# Mutating a nanobody against an Lrp/AsnC family regulator

An aspartate in a loop between a helix and a strand offered both its charge and its backbone to a nanobody. It belonged to the target, an Lrp/AsnC family transcriptional regulator from the Stenosarchaea group. Structures and binding outcomes here were all computed, never measured.

Target sequence, possibly a single domain: MTVAYVLCVVSSGTEKETLDKLSQYDGVTDSFIVYGEYDIVLKIEVDSTDELRKFMTDVVRNIPAIERTTTLITI

Starting nanobody: QVQLVESGGGSVQPGESLRLSCQASGRIDSLNAVAWYRQAPGKQRELVARIKRSGSLLYGDSAWGRFTISRDNTRNTVYLQMTSLNVEDTAVYYCNGFDTSGRLSPDATDYWGRGTQVTVSS

Co-folded model of the target and the binder:
Amino acid sequence: MTVAYVLCVVSSGTEKETLDKLSQYDGVTDSFIVYGEYDIVLKIEVDSTDELRKFMTDVVRNIPAIERTTTLITI
Amino acid sequence: QVQLVESGGGSVQPGESLRLSCQASGRIDSLNAVAWYRQAPGKQRELVARIKRSGSLLYGDSAWGRFTISRDNTRNTVYLQMTSLNVEDTAVYYCNGFDTSGRLSPDATDYWGRGTQVTVSS
């Protein structure tokens, strides 16, 4: 089990829609719209970092509203 | 493969309550999430409420303090209890089921019901 946090910067006005889309996944165990440098924080729990990588490449990267992300993997 | 059928819509006066039901053809607890969305004429479809397989809940701004989503696995049904209805709640309400093969798998499938009309008028 791997716990990670994905921090997203999104296009203005897209925060709710983007959070809605991403929060449907079982591996996204918490999600927040936040104030600051980032707009969205996702808490992710998965069995492997490969599953996280596929999510980032196949789901997150395909959301045009997401301008950039930073991934923090806990130890 | 999953069919979702909404019921419980109708016409009510402001301040009244309605309970919507979404019944699934398969096991409702096999879906990663079940949600209610609504769409008023000329507006975008918006999330009202979601319940995930884990039991986690998410409410949209439109539901704030007035609506409650719940799931009954023995009846294979998800409910939306709506109270303190006002004219802005007039919309078609849709049940959505979200399914993937894994916790973060990109093979997501959305299932949509046909919708049930809720009309709030004085």

Numbering runs sequentially along each chain. That aspartate, D26, lay between a helix carrying D20, S23 and Q24 and a patch formed by V46, E51, L52 and F55. Each step mutated the nanobody and was compared with the best design so far, initially the starting one.

## Step 1: F98L

F98L was predicted to bind far worse. In CDR3, F98 had packed against target Q24 and Y25, while the variant had no reliable pose. Leucine is also hydrophobic, so the broad, flat ring probably mattered.

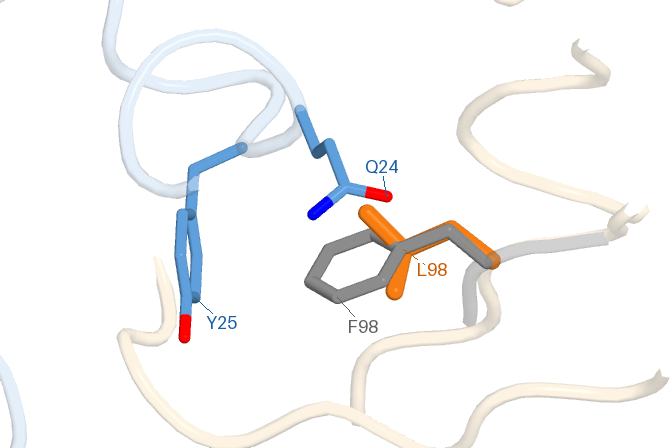
F98L overlaid on the earlier pose, with the old side chain gray, the new one orange and target Q24 and Y25 blue. These views use one predicted model apiece and draw its polar contacts as dashes; the text goes by what most predictions agree on, which may be fewer bonds.

## Step 2: R103N, L104R and P106F

This CDR3 trio came out far behind in the prediction. R103 had formed backbone hydrogen bonds with target D26 and G27, L104 had nestled against G27, V46, E51, L52 and F55, and P106 had rested on D58. A charge in L104's largely nonpolar seat could be costly, but no mutation was isolated.

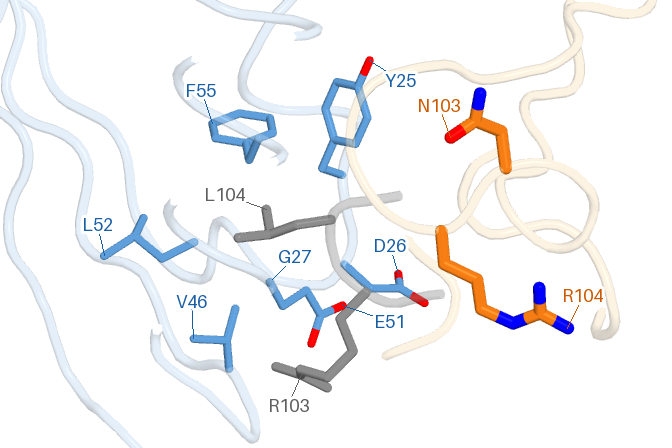
L104R and R103N on the earlier pose, near target D26, G27, E51 and F55.

## Step 3: K52T, R53F and A108L

Predicted affinity was much lower with K52T, R53F and A108L. In CDR2, K52 had hydrogen-bonded to the target backbone at S23, Y25 and V28, and R53 had formed a salt bridge with D26. CDR3's A108 only grazed Y25. Threonine lacks lysine's reach and phenylalanine has no charge, so either may have hurt.

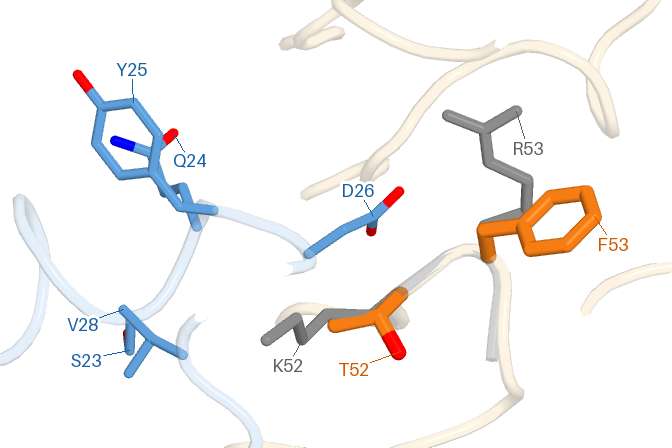
K52T and R53F on the earlier pose, beside target S23, Y25, D26 and V28.

## Step 4: F98Y, L104Q and S105R

Together these were expected to make a much weaker binder. They added a hydroxyl to the ring lying on target Q24 and Y25, put an amide in leucine's seat, and enlarged a CDR3 serine that had brushed Y25 and E51. No convincing pose emerged to separate their effects.

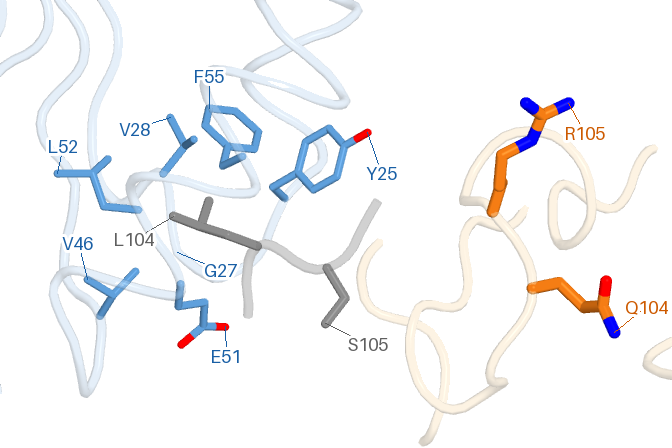
L104Q and S105R on the earlier pose, near target Y25, E51, L52 and F55.

## Step 5: L104P

L104P alone was expected to hurt severely. Besides packing against target V46, L52 and F55, leucine had hydrogen-bonded to E51 through its backbone. Proline is shorter, lacks a backbone NH and constrains the loop, so it may have disrupted both interactions.

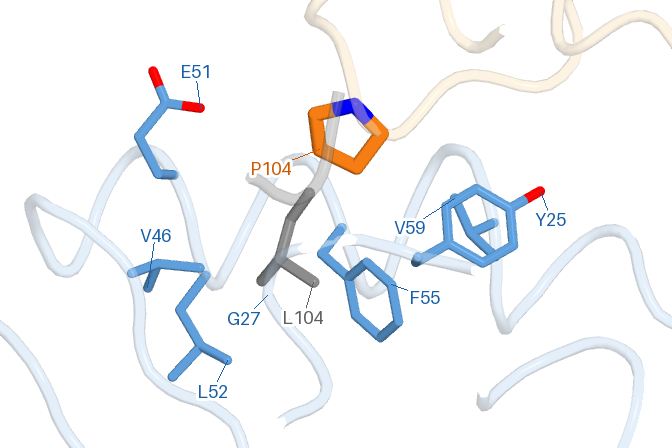
L104P among target V46, E51, L52 and F55.

## Step 6: F98Y and R103G

The prediction put this pair far behind. R103 had lain against target D26 and G27, with hydrogen bonds to the backbone of D26 and E45. Glycine removes the side chain and may loosen the loop, though tyrosine's extra hydroxyl near Q24 and Y25 could also have contributed.

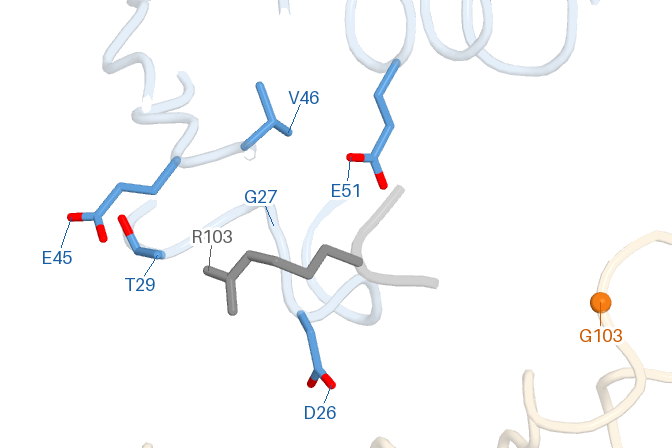
R103G on the earlier pose, with target D26, G27, E45 and E51.

## Step 7: N32S and S105V

N32S with S105V was predicted to bind worse. CDR1's N32 had hydrogen-bonded to target D26 and packed against it, while S105 made only glancing contact with Y25 and E51. Serine shortens the donor and valine adds branched bulk, but the uncertain pose left the cause open.

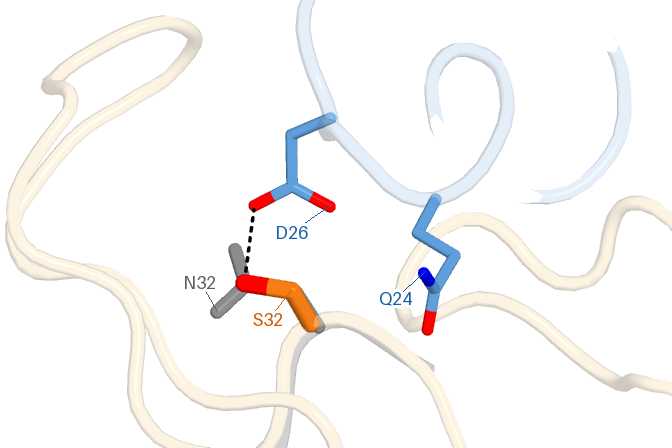
N32S beside target Q24 and D26.

## Step 8: N32D

With N32D, predicted affinity was far lower. Aspartate keeps asparagine's shape but exchanges a hydrogen-bond donor for a negative charge. The variant could not be placed dependably, and repulsion from target D26 is a likely explanation.

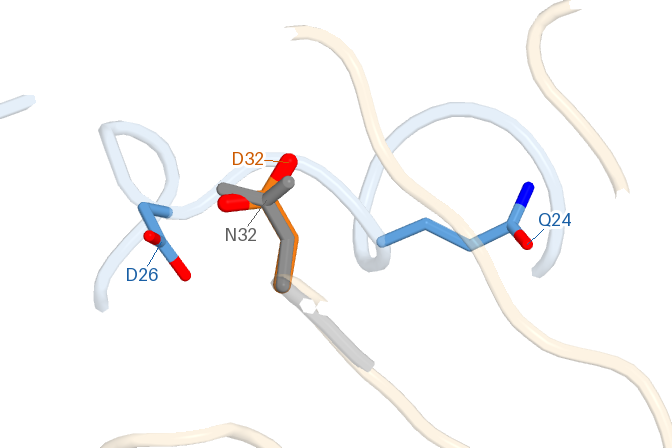
N32D on the earlier pose, facing target Q24 and D26.

## Step 9: N32H, F98N and R103Q

These mutations were expected to hurt greatly. They altered two partners of target D26, removing arginine's charge, and replaced the ring on Q24 and Y25 with a small amide. Any of them could have been responsible.

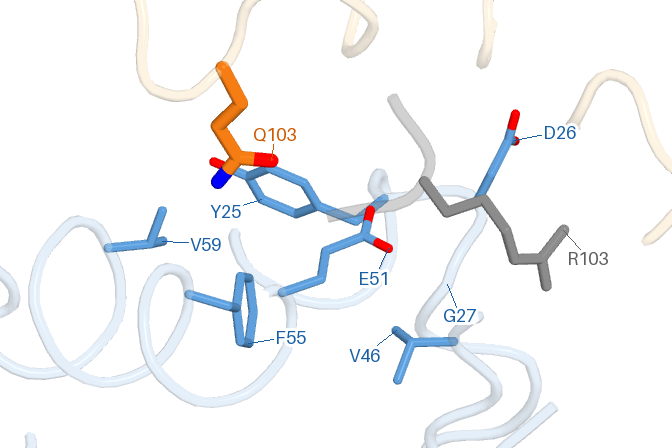
R103Q on the earlier pose, near target D26, G27 and E51.

## Step 10: F98V and L104T

The design with F98V and L104T was expected to be a far weaker binder. Both new side chains are short and branch near the backbone. They probably covered less of target Y25 and the hydrophobic patch, respectively, though their shares of the loss are unknown.

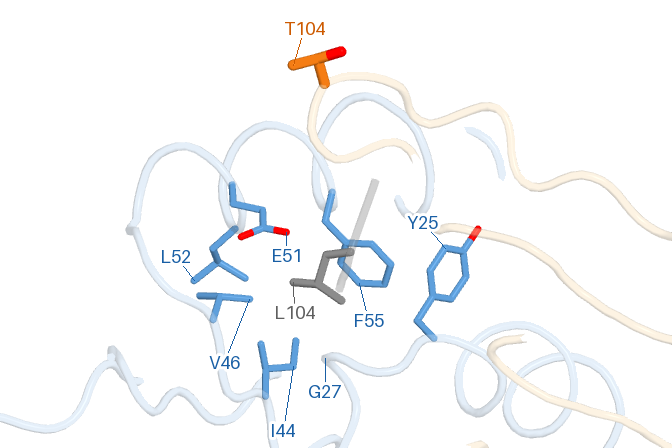
L104T on the earlier pose, amid target I44, V46, L52 and F55.

## Step 11: A33L and R50S

This pair finished far behind in the prediction. CDR2's R50 had hydrogen-bonded to target S23 and the backbone of D20 and packed against Q24, which CDR1's A33 just reached. Serine may have been too short for those bonds, or leucine too bulky beside Q24.

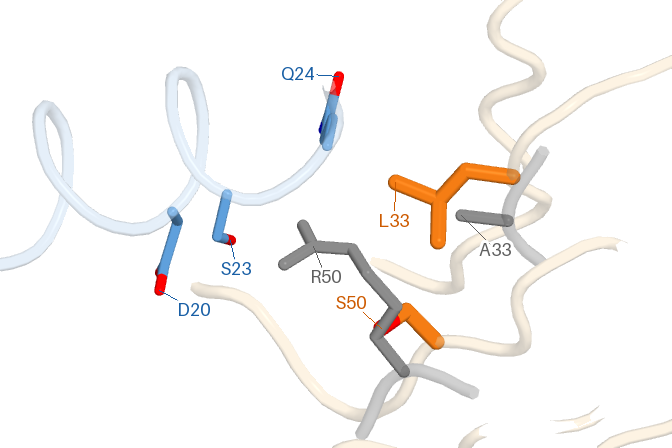
R50S and A33L beside target D20, S23 and Q24.

## Step 12: K52I, G102R and R103N

Much worse binding was predicted for this combination. Isoleucine's side chain cannot reproduce K52's hydrogen bonds to the target backbone, and asparagine lacks R103's reach along the D26 loop. Arginine at CDR3 position 102, where glycine had skimmed E51, offered a complementary charge but might have strained the loop.

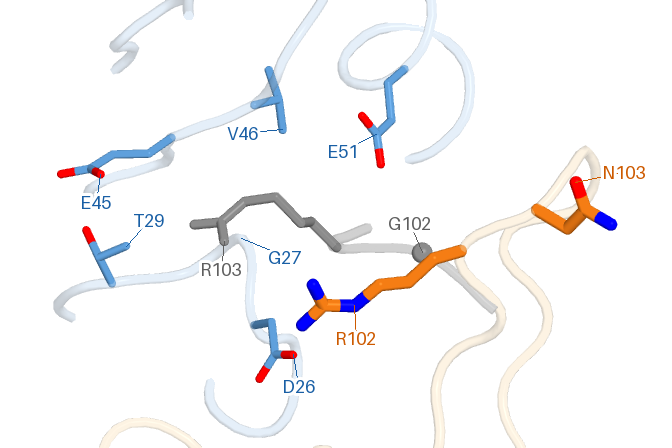
R103N and G102R on the earlier pose, near target D26, E45 and E51.

## Step 13: N32S and L58M

N32S with L58M was predicted to bind better and became the best design so far. S32 kept the hydrogen bond to target D26, although asparagine's packing was lost. In CDR2, L58 had lightly touched target L19 and S23, and the longer, flexible methionine also brushed D20 and S31.

N32S had been part of the setback in step 7, which suggests that its accompanying mutation mattered. Neither mutation here was tested alone.

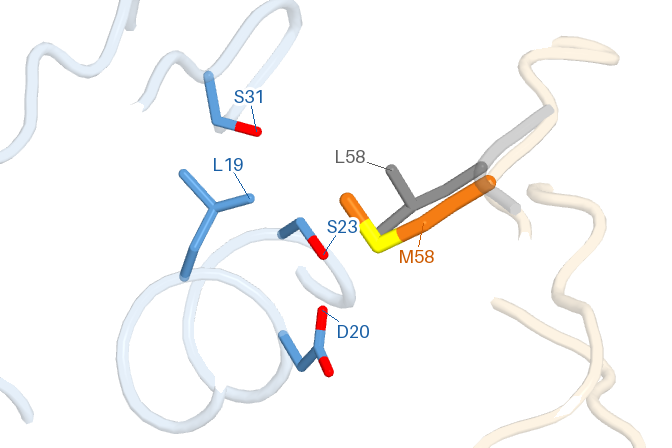
L58M near target L19, D20, S23 and S31.

## Step 14: F98M, L104E and S105L

Adding these to the new best design gave far lower predicted affinity. L104 had been packing against a patch that now included target Y25 and I44. Glutamate there would bring negative charge close to E51, while methionine removed F98's ring and leucine enlarged the lightly engaged S105. Their effects could not be disentangled.

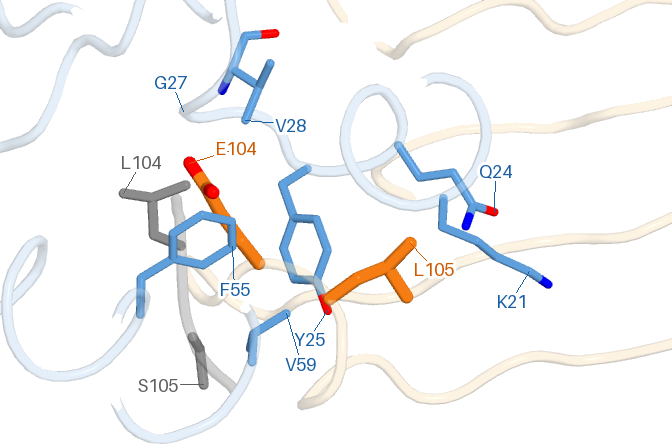
L104E and S105L on the earlier pose, near target Y25, G27 and F55.

## Step 15: R50K

R50K came out ahead in the prediction and was carried forward with N32S and L58M. In the preceding best design, arginine had hydrogen-bonded to target S23 and leaned on Q24. Lysine gave up that packing, kept the S23 bond, and engaged D20 through a salt bridge and a hydrogen bond to its backbone.

Nearby, nanobody A33 settled against Q24, and framework Y37 gained packing and a hydrogen bond with D20. The slimmer positive side chain may have let its neighbors approach the helix.

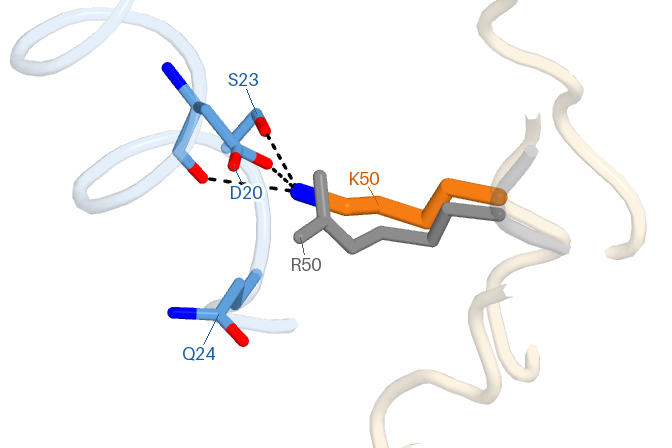
R50K beside target D20, S23 and Q24.

## Step 16: K52T, R103K and L104K

This set was expected to weaken binding sharply. K52T shortened the side chain bonded to the target backbone, R103K kept the charge but reduced hydrogen-bonding capacity, and L104K put a charge against L52 and F55. With no trustworthy pose or single mutant, the effect of R103K itself stayed unknown.

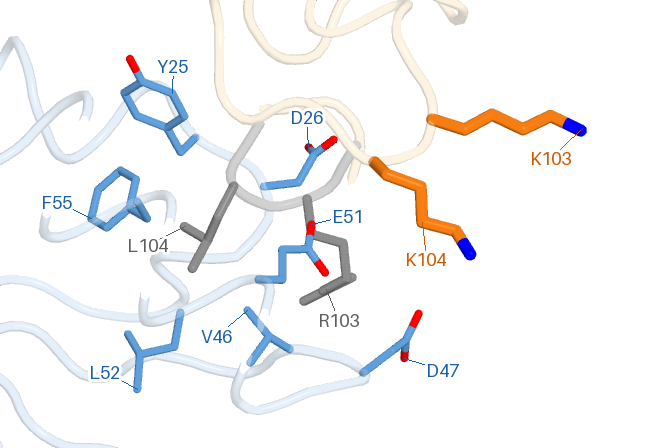
R103K and L104K on the earlier pose, near target D26, E51, L52 and F55.

## Step 17: A33S, S54D and D99L

Predicted affinity was higher with these three, and all were kept. Packing against target Q24 dwindled to a light touch when A33 became serine. Positions 54 in CDR2 and 99 in CDR3 had no persistent target contact before or after, so the contacts did not explain the gain.

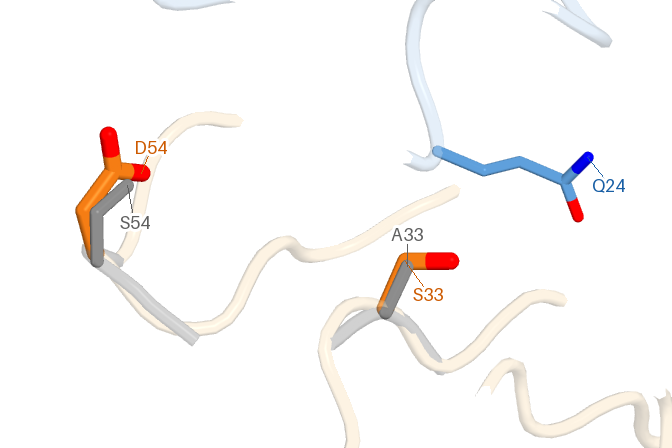
A33S and S54D, with target Q24.

## The resulting design

The best design overall carried N32S, A33S, R50K, S54D, L58M and D99L. It was predicted to bind far better than the starting nanobody, with moderate confidence in the modelled interface.

Final nanobody: QVQLVESGGGSVQPGESLRLSCQASGRIDSLSSVAWYRQAPGKQRELVAKIKRDGSLMYGDSAWGRFTISRDNTRNTVYLQMTSLNVEDTAVYYCNGFLTSGRLSPDATDYWGRGTQVTVSS

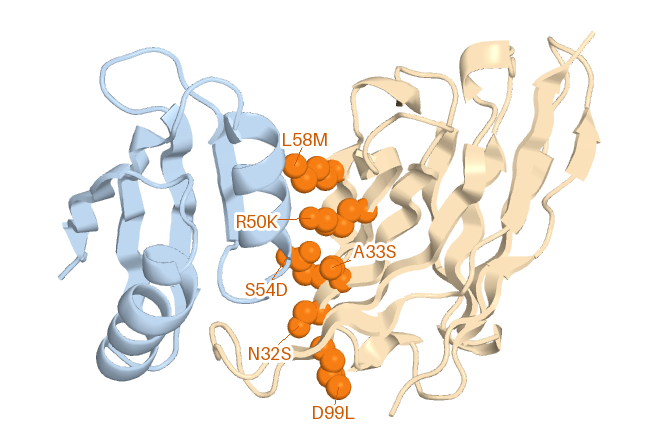
The final complex, with the target pale blue, the nanobody pale orange and mutated side chains as orange spheres.

## What the predictions favor against this target

At the target's D26 loop, the predictions favored hydrogen-bond donors and positive charge. Nanobody S32 bonded to D26, R53 supplied a salt bridge, and K52 and R103 gripped the backbone. The last three were only changed in combinations, so their individual importance is inferred.

On the helix, lysine at nanobody position 50 was favored over arginine opposite target D20, supported by framework Y37 and L47. M58 ended up packed against L19 and D20, and framework D61 paired with target K16.

In CDR3, the predictions favored phenylalanine at 98 against target Q24 and Y25, and leucine at 104 against I44, V46, L52 and F55, with its backbone bonded to E51. Every variant that changed either position came out far behind.

The clearest things to avoid, judging by single-mutation predictions, were leucine at 98, proline at 104 and aspartate at 32. Polar or charged residues at 104 and removal of the positive charges in CDR2 also looked unfavorable, though that evidence came from combinations.